# Fitting a minibinder to a helical site on a Plasmodium RESA domain

A surface that mixes hydrocarbon with charge poses a chemical problem: a binder must cover the nonpolar side chains without stranding polar groups away from water. The site on this Plasmodium RESA N-terminal domain-containing protein was such a surface, with leucine, methionine and alanine lying among arginines and glutamates. All structures and binding outcomes here were computed, not measured.

Target sequence: MNLKKPINYYDLWRRVVKNEENKFNLLRRNLYQNYLKLRNKSRLPPDTLNNILNECNMVVKKYNNNYHKTINEIFQGWSTVTPHNILEFRMFVMACRLAWRRIIKNLHTEYTELIKRSFK

Starting binder: LEEEISKVLEEIKELLKKMTVEEIVSNSNKYGRKLRKVSGDPEKELEVLKEMRSVVKEILKASQ

The predicted pose of the binder on its target:
């Protein structure tokens, strides 16, 4: 059954954002599990381990804030998507996905480098 | 025409993959606003995309 109503670009955008958010949350959980794995093998003092975790949490918080700021900036920089602006919508989705996936990659890199340094 | 628009957009996507988050957002917002001004005119839309491609290429070249 083909839909007779116009494409709702706002609803499509919300689905894109939800899918990328799920990937971000999965990465956060995986990174925390990596911290726990190294912590359980470590002989570092409890205060040192807590400091490492605090630094890890600060990295996650930084990229979570970066994510929300970036999505808001893209959304505010573009007007409401209309049916007559399919190309604008394609660029908007492309930009959001690229920026979002770069943020995910940067979080992974910075977090991983932090725990490597901390658990030598 | 639509085929050419899609081709240029894919080239822009590959170039943006090499940029920082800040650069992706900045360039996308700039050219998104330009696209909005010519919405409904595919020839002018293609001109905007070709401009974006050229500018993004120059930014990447300067960073090397």
């Amino acid at each position: 059954m083909n839909l007779k109503k116009p494409i709702n670009y706002y609803d499509l955008w919300r689905r894109v954002v939800k899918n990328e958010e799920n990937k971000f949350n999965l990465l956060r959980r995986n990174l925390y599990q990596n911290y726990l794995k190294l912590r359980n093998k470590s002989r570092l003092p409890p205060d040192t381990l807590n400091n490492i975790l605090n630094e890890c949490n600060m990295v996650v918080k930084k990229y979570n804030n970066n994510y929300h700021k970036t999505i808001n900036e893209i959304f505010q920089g573009w007007s409401t998507v209309t049916p007559h602006n399919i190309l604008e919508f394609r660029m908007f989705v492309m930009a959001c996905r690229l920026a979002w996936r770069r943020i995910i990659k940067n979080l992974h890199t910075e977090y991983t480098e932090l725990i490597k340094r901390s658990f030598k | 025409l639509e085929e050419e628009i899609s081709k240029v957009l894919e080239e822009i996507k590959e170039l943006l993959k090499k940029m920082t988050v800040e650069e992706i957002v900045s360039n996308s917002n700039k050219y998104g606003r330009k696209l909005r001004k010519v919405s409904g005119d595919p020839e002018k839309e293609l001109e905007v995309l070709k401009e974006m491609r050229s500018v993004v290429k120059e930014i990447l070249k300067a960073s090397q």

The binder had three helices and 64 residues, so every residue numbered above 64 below belongs to the target. Each variant was made from, and compared with, the best design up to that point, called the parent sequence.

## K17D/I24V/S28G

K17D/I24V/S28G was predicted to make the binder less potent than the parent sequence. K17 had rested against target L98 and hydrogen-bonded to R102 through the backbone, I24 had covered A95, L98 and A99, and S28 had made only glancing contact. The variant could not be placed reliably. Shorter side chains may have left nonpolar surface uncovered.

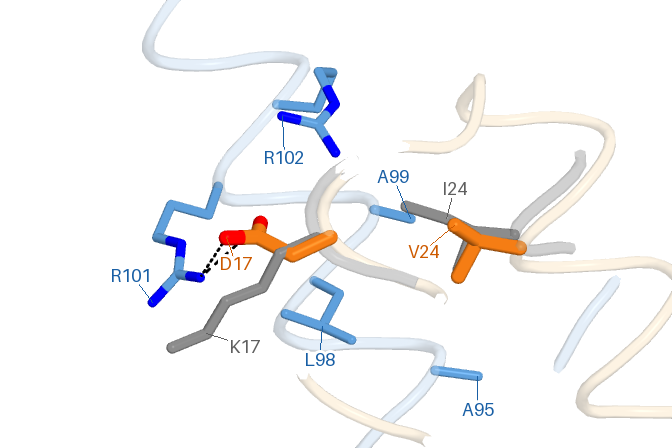
K17D and I24V near target A95, L98, A99 and R102, with old side chains gray, new ones orange and target residues blue. Throughout, dashed lines are the polar contacts of just the one model drawn; the discussion ignores those that don't recur across predictions.

## I12G/V21A/I24E

With I12G/V21A/I24E, the expected result was a much looser binder, with no dependable binding geometry. I12 had grazed target M94, and V21 had lain against R102 and I103. Both lost hydrocarbon while position 24 gained a charge, so the effects could not be separated.

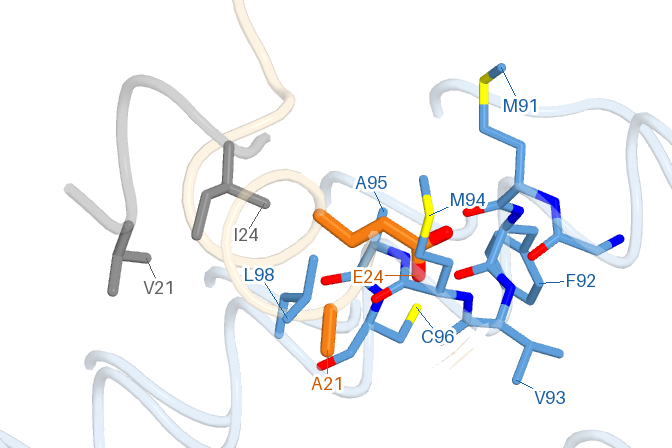
I24E and V21A, laid onto the parent's pose, with target M91, M94, A95 and L98.

## I24K

With I24K in place, predicted binding was far worse and the placement uncertain. This single mutation showed that position 24 mattered. Target A95, L98 and A99 offer no side-chain partner for a charge, which probably made lysine costly to bury.

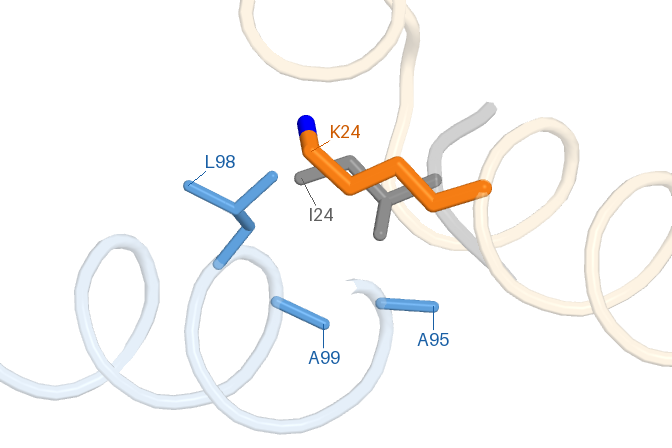
I24K beside target A95, L98 and A99.

## I5L/K13E

For I5L/K13E, the computed effect was roughly nil, and the parent sequence stayed. L5 reached target L87 less well than isoleucine had, while E13 lay against M94 and L98 just as lysine had. Position 13 apparently contributed through its carbon stem, whichever charge it carried.

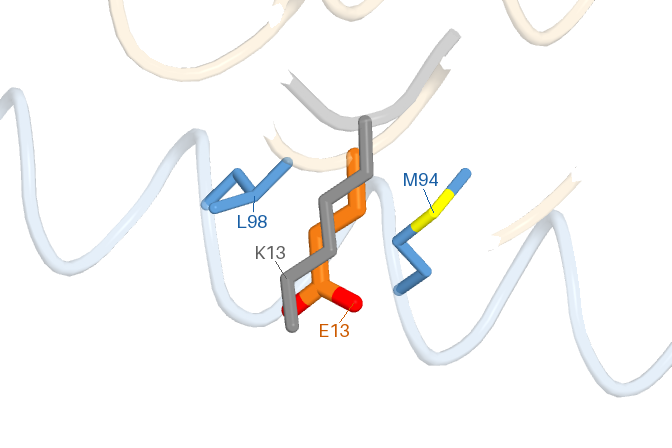
K13E beside target M94 and L98.

## L9F

Taken on its own, L9F appeared to favor binding in the model, and it entered the parent sequence. Leucine had touched target R90 and M94, and the broader ring also reached L87 and M91. Binder R36 gained a salt bridge to target E88, while the hydrogen bonds from S6 to R90 and N29 to W78 disappeared. Fuller nonpolar packing probably outweighed those losses.

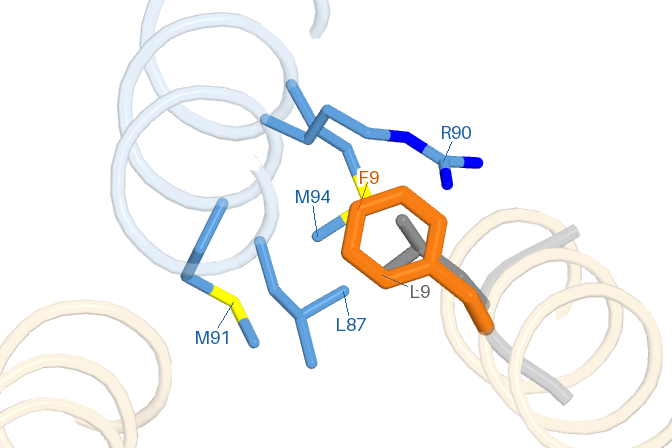
L9F among target L87, R90, M91 and M94.

## I12R/K17R

Per the model, I12R/K17R probably lowered affinity sharply, leaving no trustworthy pose. One arginine replaced the isoleucine at the edge of target M94, and the other lay in the part of helix 1 that had met L98 and R102. Burial of charge or repulsion from target arginines could each have been responsible.

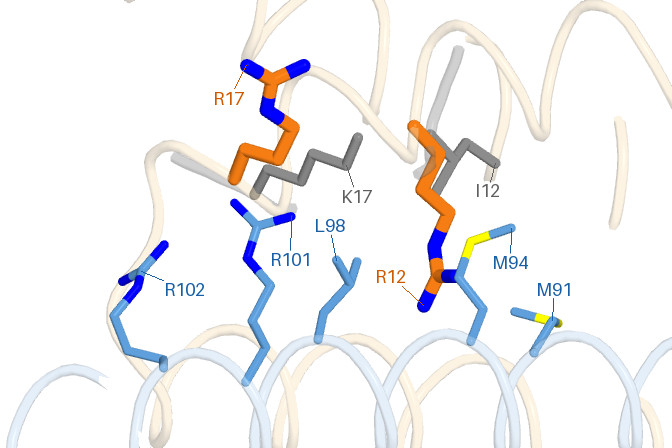
I12R and K17R near target M94, L98, R101 and R102.

## N29R/R36I/E45M

N29R/R36I/E45M rendered the binder far less potent in the prediction, and its placement became unreliable. N29 had hydrogen-bonded to the backbone of target E73, R36 had bonded to S79 and paired with E88, and E45 had leaned on L87. Isoleucine cannot form a salt bridge, one plausible cost among several.

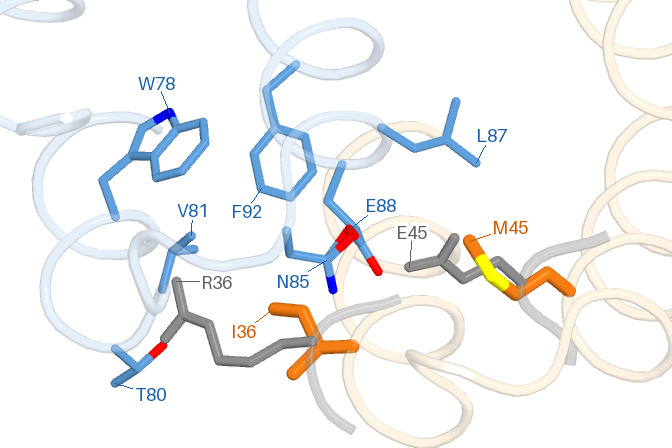
R36I and E45M near target V81, N85, L87 and E88.

## S6N/K13E/M19F

S6N/K13E/M19F gave a binder modelled as tighter, which became the parent sequence. Serine had only brushed target R90, whereas the longer asparagine hydrogen-bonded to it. E13 kept the contact with M94, and F19 kept the loop's backbone bond to R102, although R36 lost its bond to S79. The new hydrogen bond may have helped, but no variant isolated it.

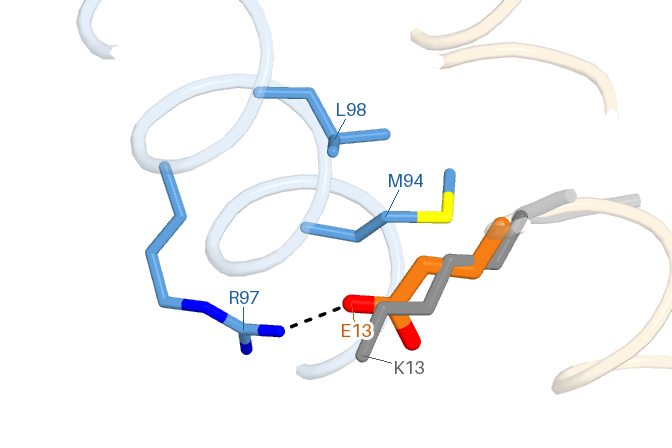
K13E beside target M94, R97 and L98.

## S28G/S39T/S63K

With S28G/S39T/S63K in place, the binder was expected to bind about the same, and none was retained. Glycine loosened the contact with target M91, while threonine preserved the hydrogen bond to N85 and added contact with H84. Position 63 had no lasting target contact either way.

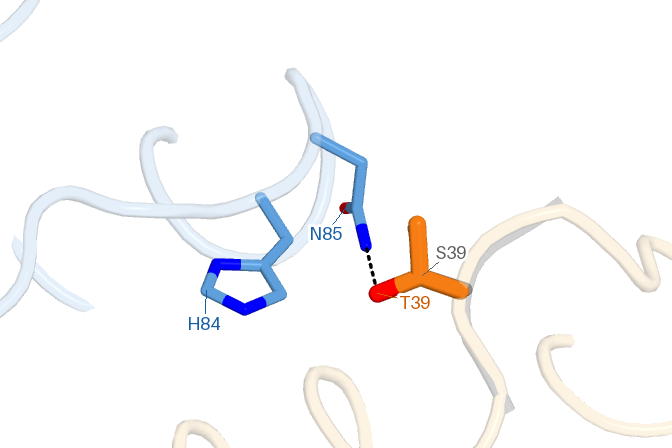
S39T beside target H84 and N85.

## E13D/S28K

For E13D/S28K, the prediction was strongly unfavorable, despite new contacts. D13 formed a salt bridge with target R97, and K28 extended beyond M91 to F92, A95 and I74, bonding to the last one's backbone. However, binder V25 and N29 lost their hold on E73. Lysine in this nonpolar space may have displaced helix 2, and aspartate is also a poor helix former.

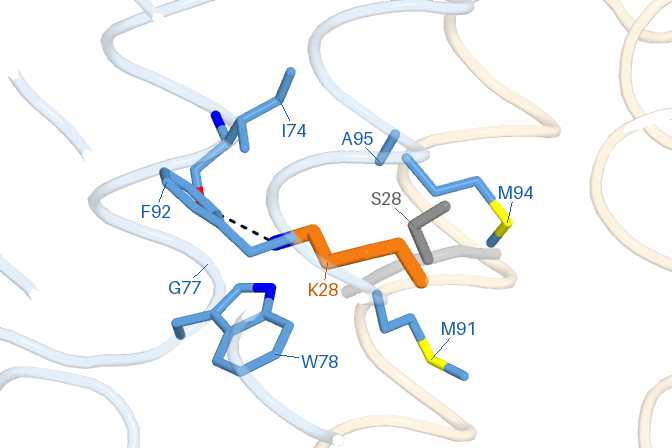
S28K among target I74, M91, F92 and A95.

## I5V/L49F

Taken as a pair, I5V/L49F appeared to disfavor predicted binding. The smaller V5 drew back from target L87, while F49 pressed against L87 and M91, which leucine had only skimmed. Added bulk in helix 3 either failed to compensate for the loss in helix 1 or brought strain of its own.

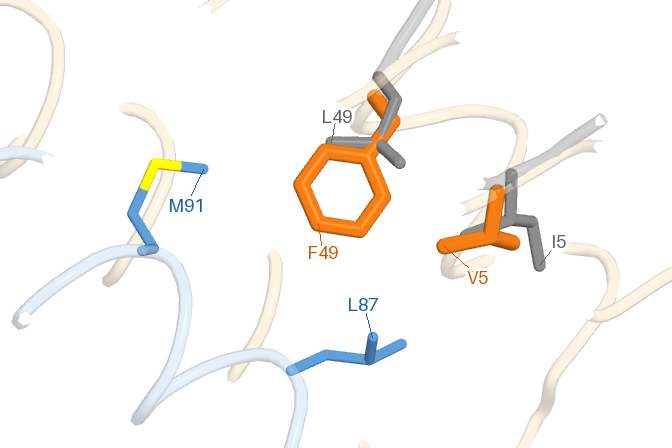
L49F and I5V beside target L87 and M91.

## L49E

Per the model, L49E probably reduced affinity severely, and no convincing complex emerged. Leucine's faint contacts with target L87 and M91 hardly explained so large an effect. A carboxylate here may have been poorly solvated or disturbed the binder's own core.

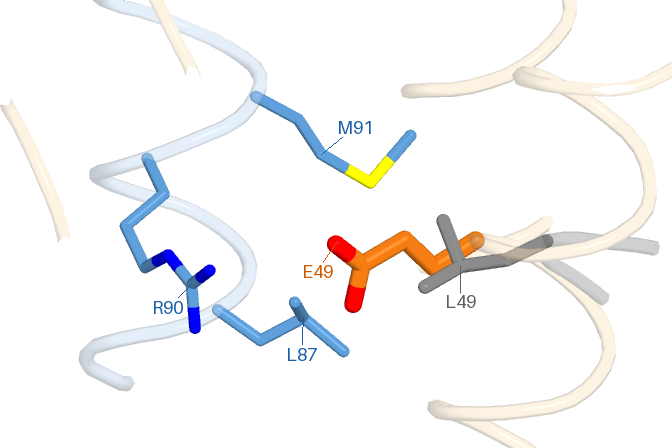
L49E near target L87, R90 and M91.

## K30R

K30R left the binder about equally potent in the prediction and was not kept. Neither side chain made steady contact with the target, and the charge was conserved.

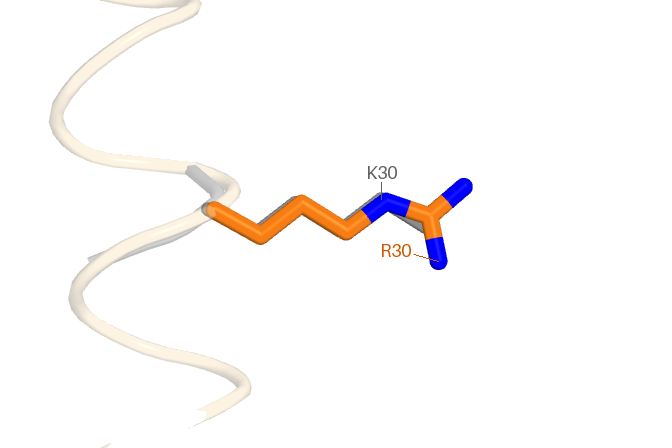
K30R, with no target residue close enough to be drawn.

## F9A/S28L

F9A/S28L produced what was computed to be a much looser binder, without a credible pose. Alanine removed the ring that had spanned target L87, R90, M91 and M94, while leucine added bulk where serine had met M91. A cavity and crowding were both possible.

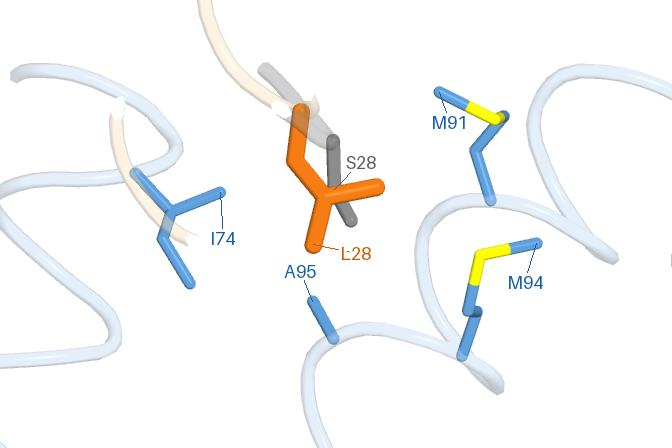
S28L near target I74, M91, M94 and A95.

## L35T

With L35T in place, modelled binding was far worse and the binder's position unresolved. Leucine had nestled against target L87 and M91. Threonine, shorter and partly polar, probably could not fill that space.

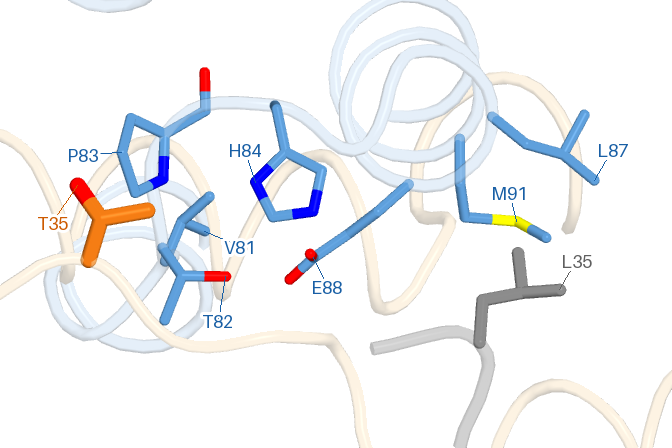
L35T, laid onto the parent's pose, with target L87, E88 and M91.

## F9L/E13H

For F9L/E13H, the computed effect was markedly unfavorable. Restoring leucine gave up target L87 and M91, and binder L16 lost M94, although H13 touched both M94 and L98. This agreed with the earlier gain from L9F, though histidine may have contributed.

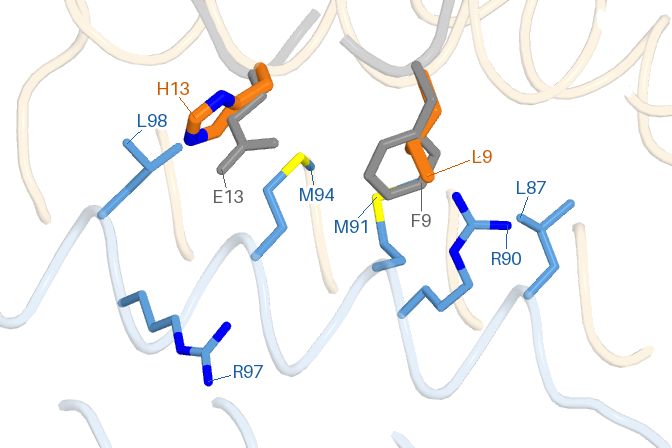
F9L and E13H near target L87, R90, M91, M94 and L98.

## L35A

By itself, L35A appeared to weaken predicted binding greatly. Alanine still touched target L87 but no longer M91. Binder Y31 picked up M91, while I5 lost L87 and S28 lost M91. Since alanine added no polarity, lost volume was the likeliest explanation common to L35A and L35T.

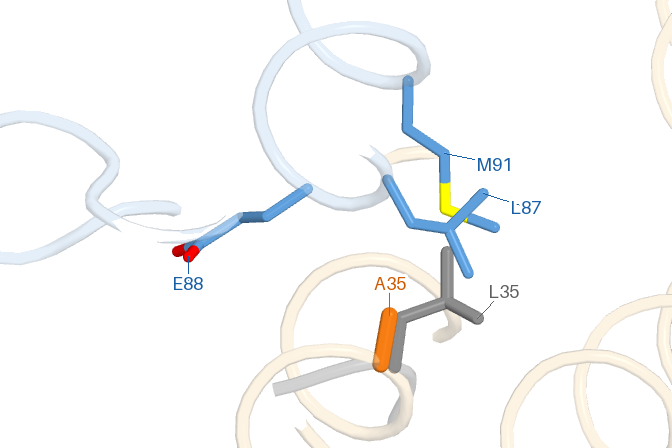
L35A beside target L87, E88 and M91.

## E13M/F19L

Per the model, E13M/F19L probably lowered affinity. Yet M13 still lay on target M94, and L19 still made the backbone bond to R102. The contacts did not explain the decline.

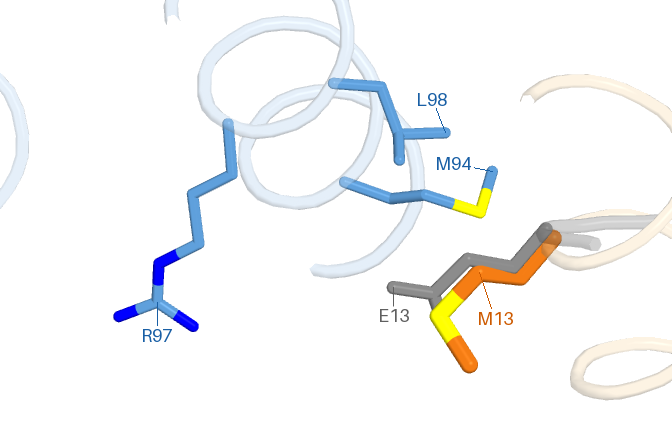
E13M beside target M94, R97 and L98.

## K18E/S28G

K18E/S28G made the binder more potent in the prediction, and both mutations were kept. Lysine had barely reached target R102, a like charge, whereas E18 made a salt bridge and a backbone hydrogen bond with it. G28 sat lightly against M91, F92 and A95, binder Y31 gained M91, and E45 bonded to N85. Charge pairing was a plausible cause, since S28G had also appeared in a roughly neutral variant, but K18E was never tested alone.

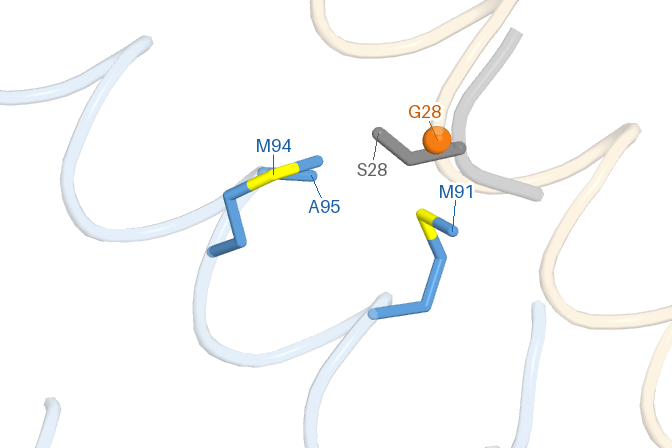
S28G near target M91, M94 and A95.

## The final design

The best design overall carried S6N/L9F/K13E/K18E/M19F/S28G. It was predicted to bind far better than the starting binder, with a confidently modelled interface.

Final sequence: LEEEINKVFEEIEELLKEFTVEEIVSNGNKYGRKLRKVSGDPEKELEVLKEMRSVVKEILKASQ

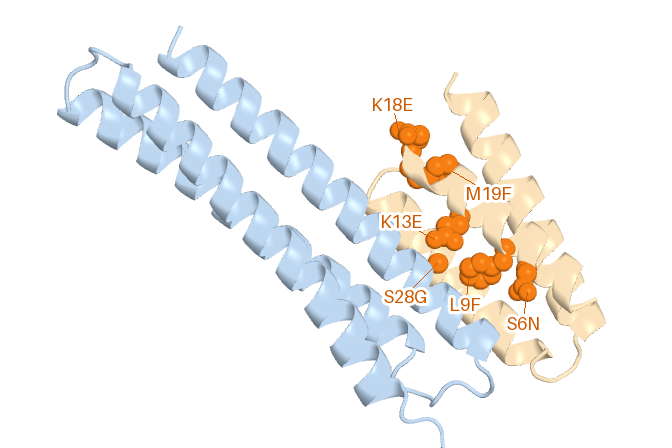
The final complex, with the target pale blue, the binder pale orange and side chains differing from the start as orange spheres.

## What this target wants from a binder

The predictions favored well-fitted nonpolar side chains at the center. The clearest cases were an aromatic ring at binder position 9 over target L87, R90, M91 and M94, a full-sized leucine at 35 against L87 and M91, and isoleucine at 24 over A95, L98 and A99. Binder I5, I12, L16, V21, V25 and M52 extended that surface.

Around it, the favored design placed polar partners: N6 for target R90, E18 for R102, R36 for E88, and S39 and E45 for N85. Their individual contributions remained uncertain, as did that of F19.

The predictions argued against lysine at 24, glutamate at 49 and shrinking position 35. Less directly, they argued against shrinking position 9, putting charge at 12 or adding bulk at 28, where serine and glycine were accommodated. Extra contacts alone did not ensure better predicted binding when a side chain's size or charge was ill matched to its surroundings.